Side-chain preferences of an antibody Fv against a PH domain-like protein

A tryptophan on a beta strand is the most distinctive residue of the site considered here, on a PH domain-like protein from Neocallimastigaceae. The site also includes other hydrophobic strand residues, a proline-serine-leucine loop and several acidic side chains. The binder is an antibody Fv. All structures and outcomes described below are computational predictions, and none has been checked by experiment.

The target sequence is: MDTAQKHAINLSVLKRYDNSITTIIESSSHVVVYSFEPSLQTWKKKGIEGTMFIFRRTKEPTTGFLVMNRLTPDNLIVYITSNMEIEISGDFVIYKTADDDVNGLWIYEAKDRERVGALLQEYALKI

The starting design is: VH: QVQLVQSGAEVKKPGASVKVSCKASGYTLTKNVAHWVRQAPGQGLEYMGWIDPSDGEINYAQKFQGRVTMTRDTSISTVYMEVRRLRSDDTAVYYCATTYNKKQVWGQGTLVTVSS VL: DIVMTQSPSSLSASVGDRVTITCRASQNISISLHWYQHEPGKAPKLLIYATLFLAGGVTSRFSGSGSGTDFTLTISTLQPEDFATYYCLQALEDQKTFGGGTKVDIK

Backbone model:
């Protein structure tokens, strides 16, 4: 299956979750989602891991990301807003949402970490 | 108002035990983990462990493993921390703490004095 | 068994000074580090969680930075209410360890 066919299949899958998605900007093949648990003051796996896609869509916010969960049907989808704080720390890209939830994306591929983090930071700033 | 109210100060002899209570009000005890921290006179803060009151799950800091027991009584919204085989260096103020609405709430502290 | 080495153990400063406090972990703790302020006779107060996020109601004069093993708390312009002892807390997984504390005294 060539790159164009893989891209078209992936885009069609993303559109099932959000039909306004038009473009896959980037991907990373192995991402594990963590949430910060304030009660224990520690990080816990959220039960979501798989391929991460950074996407563009026609609605505001115009960018976001999705982690396609290989463990259960429940995926993570996050729309990037100007209120998001995004930091790169070691193997993690860490983001804080407007409702003060803190989450971490553990990124297996070292070559993806800085690139994914920088893209997410760029999109949060452009809003 | 969310509060944690601890039992009063205690004076104990070496070798005895002490059990400090921490009563929650203004929130449901079983929704949040309770943490225990102490401070000996002239010393820094020392983490002791936590209890999840919903199921009684516990984690003790390694230093206290085998001497500390944490329990709960959800019928009176209370957690307990007991230190056994007390030594003079267990003299400290003992605190309980929890997180409510993403903010930490601390008890007022309980002074335990261990002297002969 | 993660040891937190906090420095300095004490310092003297004036109102208006920039104050920097450091913590070093004995192993990589990623961003699992919190900062507490403690005044004698009061319960400790969370200032910064997960290395850099301000706790609710904490003034932006406080900031945190670092990752891995080296972490910093900064007070940009010291105020009279900031004279206290400061502690880092590592919270990697289930085990938690305080640093030794840094007492900030008036000069």
């Amino acid at each position: 299956m060539d790159t164009a066919q893989k891209h078209a299949i992936n885009l069609s899958v993303l559109k099932r979750y959000d039909n306004s998605i038009t473009t896959i900007i980037e991907s990373s093949s192995h991402v594990v989602v963590y949430s910060f648990e304030p009660s224990l003051q520690t990080w816990k796996k959220k039960g979501i891991e798989g391929t991460m896609f950074i996407f563009r869509r026609t609605k505001e916010p115009t960018t976001g990301f999705l982690v396609m969960n290989r463990l259960t049907p429940d995926n993570l989808i996050v729309y990037i807003t100007s209120n998001m704080e995004i930091e790169i720390s070691g193997d993690f890209v860490i983001y804080k949402t407007a409702d003060d939830d803190v989450n971490g994306l553990w990124i297996y591929e070292a070559k993806d970490r800085e690139r994914v983090g920088a893209l997410l930071q760029e999109y949060a700033l452009k809003i | 108002q969310v509060q944690l109210v601890q039992s009063g100060a205690e004076v104990k002899k070496p070798g005895a035990s002490v059990k400090v209570s921490c009563k929650a009000s203004g929130y449901t005890l079983t929704k949040n983990v309770a943490h225990w921290v102490r401070q000996a006179p002239g010393q820094g803060l020392e983490y002791m462990g936590w209890i999840d009151p919903s199921d009684g799950e516990i984690n003790y800091a390694q230093k206290f493993q085998g001497r500390v027991t944490m329990t709960r009584d959800t019928s009176i919204s209370t957690v307990y921390m007991e230190v056994r085989r007390l030594r003079s260096d267990d003299t400290a103020v003992y605190y309980c703490a929890t997180t409510y609405n993403k903010k930490q709430v601390w008890g007022q502290g309980t002074l335990v004095t261990v002297s002969s | 068994d993660i040891v937190m080495t906090q420095s300095p153990s004490s310092l003297s400063a004036s109102v208006g000074d920039r104050v920097t406090i450091t913590c070093r972990a004995s192993q990589n703790i990623s961003i699992s580090l919190h900062w507490y302020q403690h005044e004698p006779g009061k319960a400790p107060k969370l200032l910064i969680y997960a290395t850099l996020f301000l706790a609710g109601g904490v003034t932006s004069r406080f900031s945190g930075s670092g990752s891995g093993t080296d972490f910093t708390l900064t007070i940009s312009t010291l105020q009279p209410e900031d004279f206290a002892t400061y502690y880092c807390l590592q919270a990697l997984e289930d085990q938690k360890t305080f640093g030794g504390g840094t007492k900030v005294d008036i000069k």

Numbering is sequential along each chain and follows no antibody scheme. Binder residues carry the prefix VH or VL, and residues without one belong to the target. Each variant is made from, and compared with, the best design so far, called the template.

In the starting design, VH holds the target loop from P38 to L40, and VH K102 forms a salt bridge with target D101. VL covers the strands, meeting target F36, Q41 to W43, and the surface around I94.

The mutation VL F53Y, in CDR-L2, leaves the ranking about the same. The phenylalanine lies against target E85, I94, K96 and V102, and the tyrosine keeps all of these except E85. The added hydroxyl gains no hydrogen bond to the target despite the charged groups nearby, so the two rings appear to do much the same job. The template is unchanged.

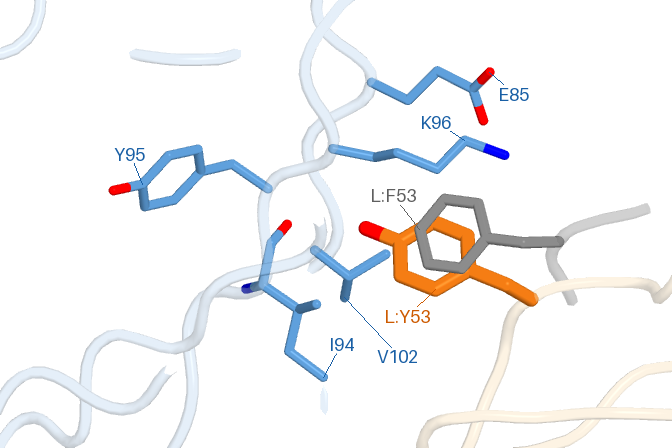
VL F53Y beside target E85, I94, Y95, K96 and V102, with the old side chain in gray, the new one in orange and target residues in blue. Here and below, any dashes link polar atoms that lie close in one sampled model; the text follows the consensus of the predictions, so the two can differ.

With VL Y49S, at the framework position just before CDR-L2, the variant ranks lower. The tyrosine rests against target F36, whereas the serine cannot be placed with confidence. A side chain this short and polar probably cannot replace the contact between aromatic rings, and the tyrosine stays.

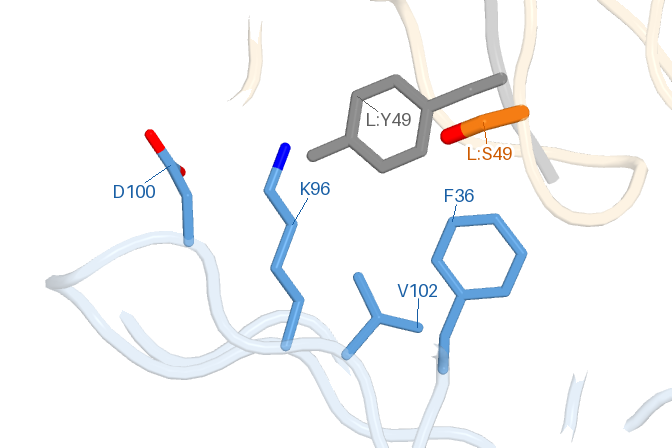
VL Y49S with target F36, K96, D100 and V102.

VL A91S, in CDR-L3, ranks higher and becomes the template. The alanine uses its backbone to hydrogen bond with target T42, while the serine bonds to the backbone of Q41 instead. Nearby, VL A50 comes into contact with target F36. Serine adds a hydroxyl with little extra bulk, which plausibly suits a position facing an accessible stretch of target backbone.

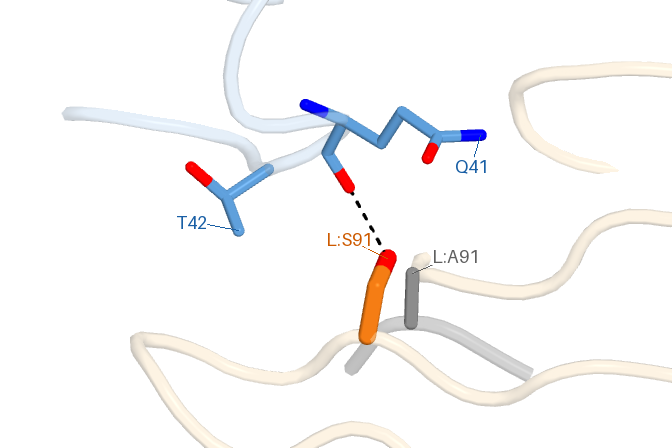
VL A91S with target Q41 and T42.

The framework mutation VL Y49W ranks lower. In this template the tyrosine touches both F36 and V102 of the target, but the tryptophan has no reliably predicted position. Taken with the serine result, this suggests that the size and shape of tyrosine matter, since neither a small polar group nor a larger ring replaces it. The tyrosine is again retained.

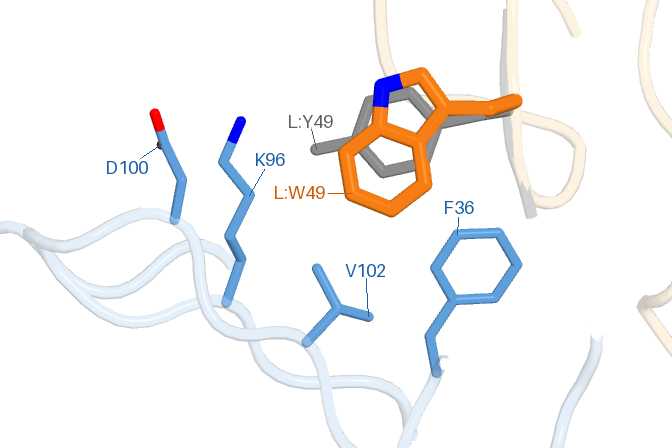
VL Y49W with target F36, K96, D100 and V102.

The variant carrying VL L52V, in CDR-L2, ranks far higher and is carried forward. Leucine and valine both lie against target E87 and I94, so the residue's own partners do not explain so large a gain. The differences appear around it, where VL Y49 gains a hydrogen bond to target K96 and VL F53 gains contact with E85. The shorter, beta-branched valine may let the loop settle better against the strands, improving the fit of its neighbours.

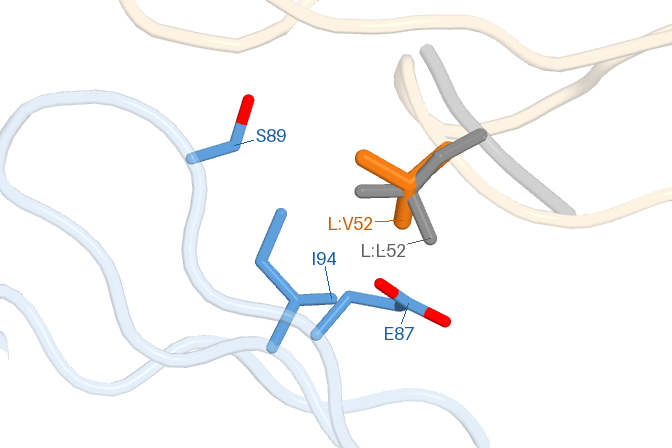
VL L52V with target E87, S89 and I94.

VL S91A, which restores the starting residue in CDR-L3, ranks lower. The hydrogen bond to the backbone of target Q41 disappears, and the alanine only grazes Q41, T42 and W43. A new contact between VL S67 and target F92 does not make up the difference. Because the mutation removes just the hydroxyl, it supports the inference that this group is what makes serine useful here. Serine remains in the template.

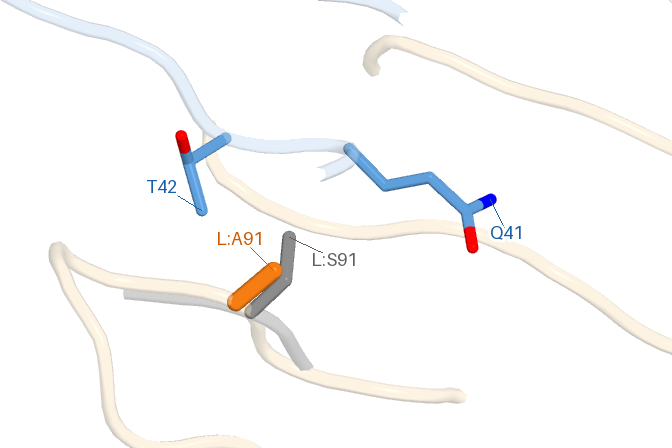
VL S91A with target Q41 and T42.

In CDR-L1, VL I31A gives a variant that ranks higher, and the mutation is kept. The isoleucine makes a backbone hydrogen bond to target W43 and sits against W43, F92 and I94. Alanine preserves both the bond and the contact with W43 but gives up F92 and I94. Elsewhere, VL S67 reaches target S89 and VH T99 reaches S39, while the hydrogen bonds from VL H34 to the Q41 backbone and from VL Y49 to target K96 are lost, as is the contact of VL V52 with I94. Given these losses, the contacts alone do not account for the improvement. One possibility is that a bulky side chain here keeps the Fv from its preferred seating.

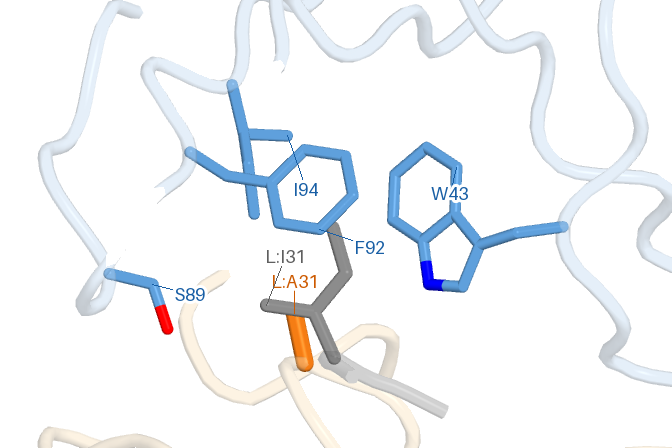
VL I31A with target W43, S89, F92 and I94.

VL S91G ranks lower than the template and is set aside. The serine both touches target Q41 and bonds to its backbone, whereas glycine makes only glancing contact with Q41 and T42. VH Q104 and VL H34 pick up hydrogen bonds to Q41, and VH T99 loses contact with S39. Bonds formed elsewhere thus seem unable to stand in for the serine. Glycine may also loosen the loop, but the missing hydroxyl is the explanation that fits alanine as well.

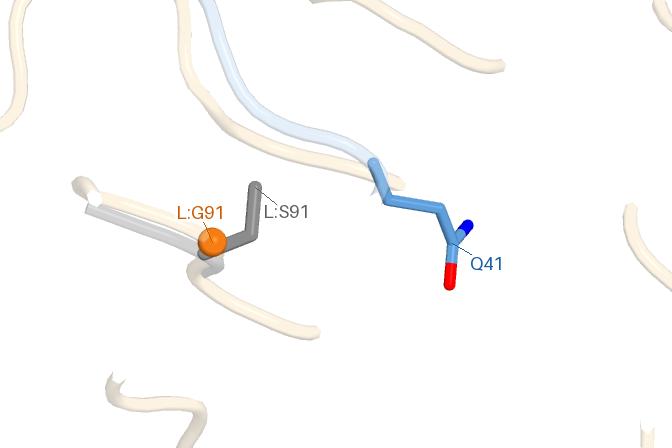
VL S91G with target Q41.

With VL F53M in CDR-L2, the design ranks higher and becomes the new template. The phenylalanine at this stage spans target E85, I94, Y95, K96 and V102. Methionine keeps I94 and K96, releases the others and adds E87. Along the loop, VL T51 now meets target S89 and VL V52 regains I94, although VH T99 loses its hydrogen bond to the P38 backbone. A flexible hydrophobic chain may follow this surface, including the aliphatic parts of the glutamate and lysine, better than the rigid ring of phenylalanine or tyrosine.

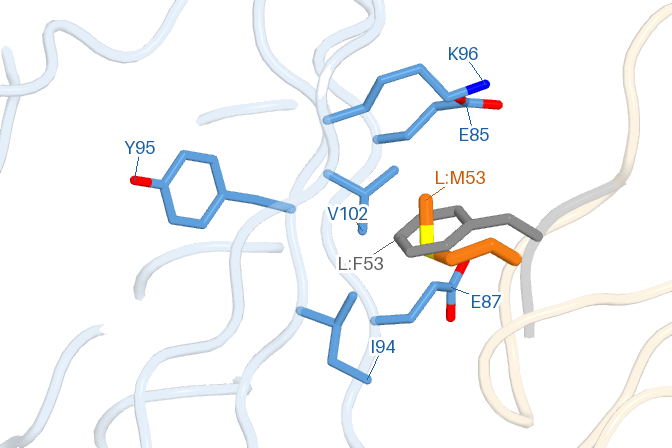
VL F53M with target E85, E87, I94, Y95, K96 and V102.

VH H35N, in CDR-H1, ranks about level with the template and is not adopted. The histidine hydrogen bonds to the backbone of target S39, which the shorter asparagine scarcely reaches. Meanwhile, VH T99 recovers its bond to the P38 backbone, and VL K96 trades a bond to the L40 backbone for one to Q41. The polar network around this loop appears able to rearrange and absorb the loss.

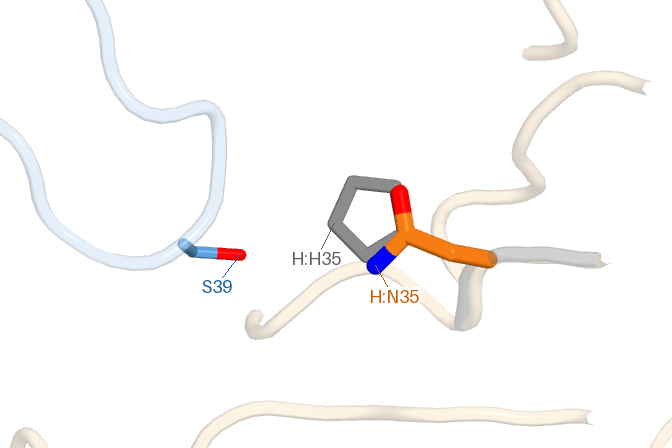
VH H35N with target S39.

The CDR-L1 mutation VL A31L ranks lower, so alanine stays. Leucine keeps the backbone bond and contact with target W43 and extends to F92 and I94, as isoleucine does. VL M53 gains contact with Y95 and V102, but VL T51 and VL S67 both lose target S89. Both larger residues tried here therefore rank below alanine despite touching more of the hydrophobic surface. In each comparison, alanine goes with contact between VL S67 and S89, which suggests that bulk at this position holds that edge of VL away from the target.

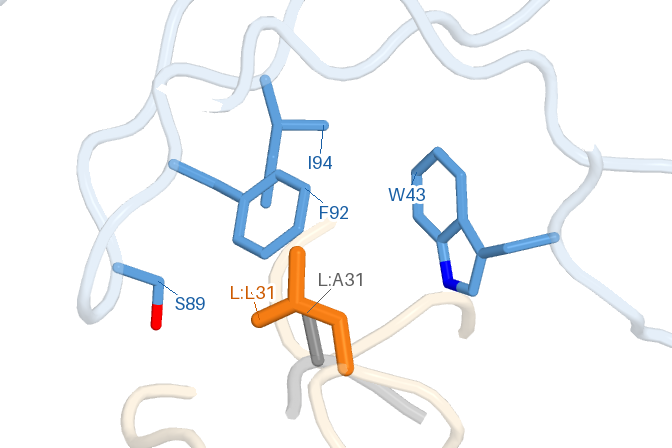
VL A31L with target W43, S89, F92 and I94.

The ranking hardly moves with VL E93N, in CDR-L3. The glutamate, whose backbone bonds to target T42 in the starting design, only brushes it in this template, and the asparagine makes no consistent target contact. The position seems too peripheral for the loss of charge to matter, and the glutamate is left in place.

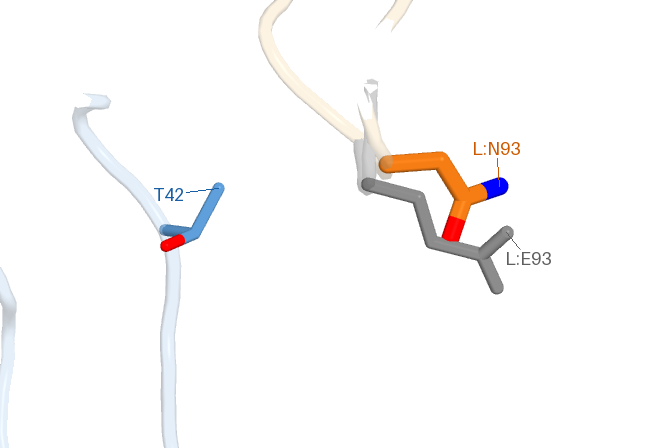
VL E93N with target T42.

VH W50Y, in CDR-H2, ranks about the same as the template. Either ring lies against target L40, so the smaller aromatic appears sufficient to cover the leucine. VH T99 gains a hydrogen bond to the P38 backbone, while VH N32 loses contact with S39. The template keeps its tryptophan.

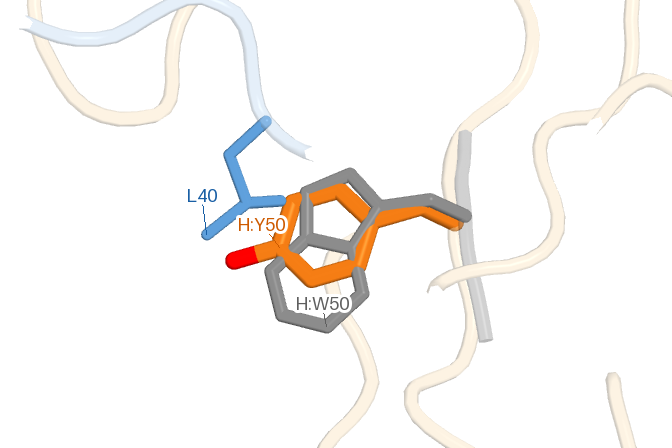
VH W50Y with target L40.

In CDR-H1, VH N32S brings no clear change in rank. The asparagine rests against target S39, whereas the serine forms a hydrogen bond to it, and VH H35 gains contact with L40. A hydrogen bond between polar groups must replace their bonds to water, which may be why this one offers no net advantage. The mutation is not carried forward.

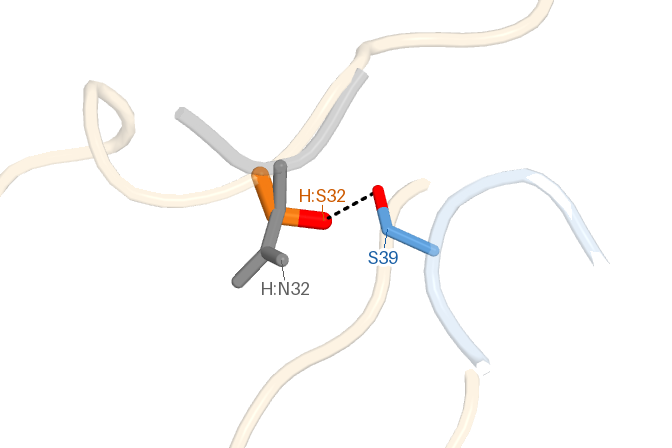
VH N32S with target S39.

The variant with VL A50V, in CDR-L2, ranks alongside the template, which is retained. Alanine touches target F36 and W43, and valine adds I94. VL M53 shifts toward E85 and Y95 and away from target K96, and VH T99 bonds to the P38 backbone, but the backbone bond from VL A31 to W43 is lost. The added hydrophobic contact seems to be offset by the disturbance around it.

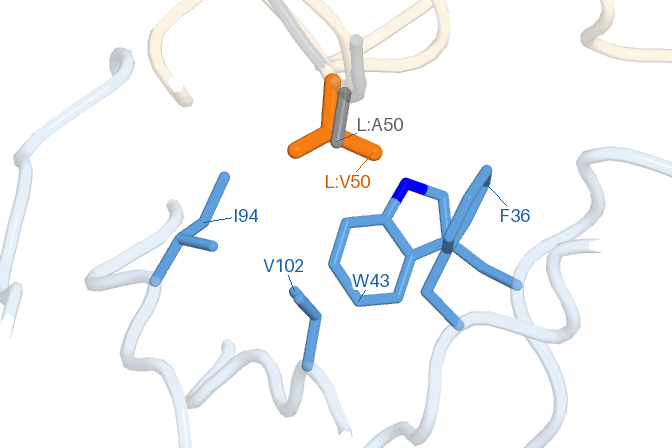
VL A50V with target F36, W43, I94 and V102.

The best design overall is the template established by VL F53M, which also carries VL A91S, VL L52V and VL I31A, with VH unchanged. It ranks far higher than the starting design, and its interface is predicted with confidence.

Its sequence is: VH: QVQLVQSGAEVKKPGASVKVSCKASGYTLTKNVAHWVRQAPGQGLEYMGWIDPSDGEINYAQKFQGRVTMTRDTSISTVYMEVRRLRSDDTAVYYCATTYNKKQVWGQGTLVTVSS VL: DIVMTQSPSSLSASVGDRVTITCRASQNISASLHWYQHEPGKAPKLLIYATVMLAGGVTSRFSGSGSGTDFTLTISTLQPEDFATYYCLQSLEDQKTFGGGTKVDIK

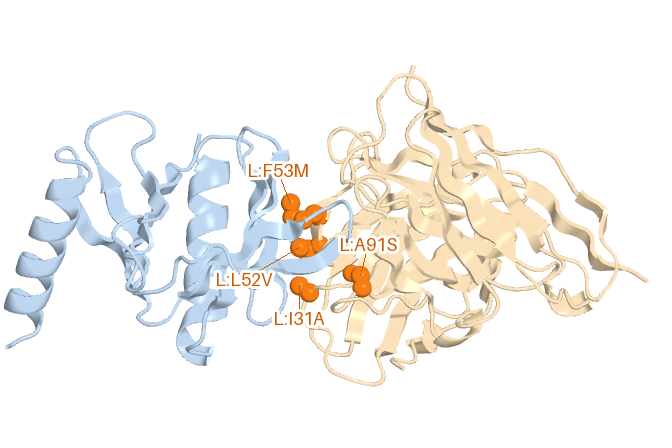
The whole final complex, with the target in pale blue, the binder in pale orange and the side chains that differ from the start as orange spheres.

Against the strands of this target, the predictions favor closely fitting side chains over added bulk. They prefer alanine at VL 31, which meets target W43 and bonds to it through the backbone, together with a compact valine at VL 52 and a flexible methionine at VL 53 over the surface formed by E87, I94 and K96. Tyrosine is favored at VL 49, against F36 and V102, and either alanine or valine serves at VL 50, against F36 and W43. At VL 91 they favor serine, whose hydroxyl can reach the backbone of Q41.

The rest of the modelled interface centers on the target loops. An aromatic residue at VH 50 covers L40, and polar residues at VH 32 and VH 35 face S39, each position tolerating the alternative tried. VH V33 bonds to S39 through its backbone, VL K96 bonds to the L40 backbone and VH K102 pairs with D101, although no variant tests these. The changes the predictions disfavor are a large aliphatic side chain at VL 31, serine or tryptophan at VL 49, and removal of the hydroxyl at VL 91.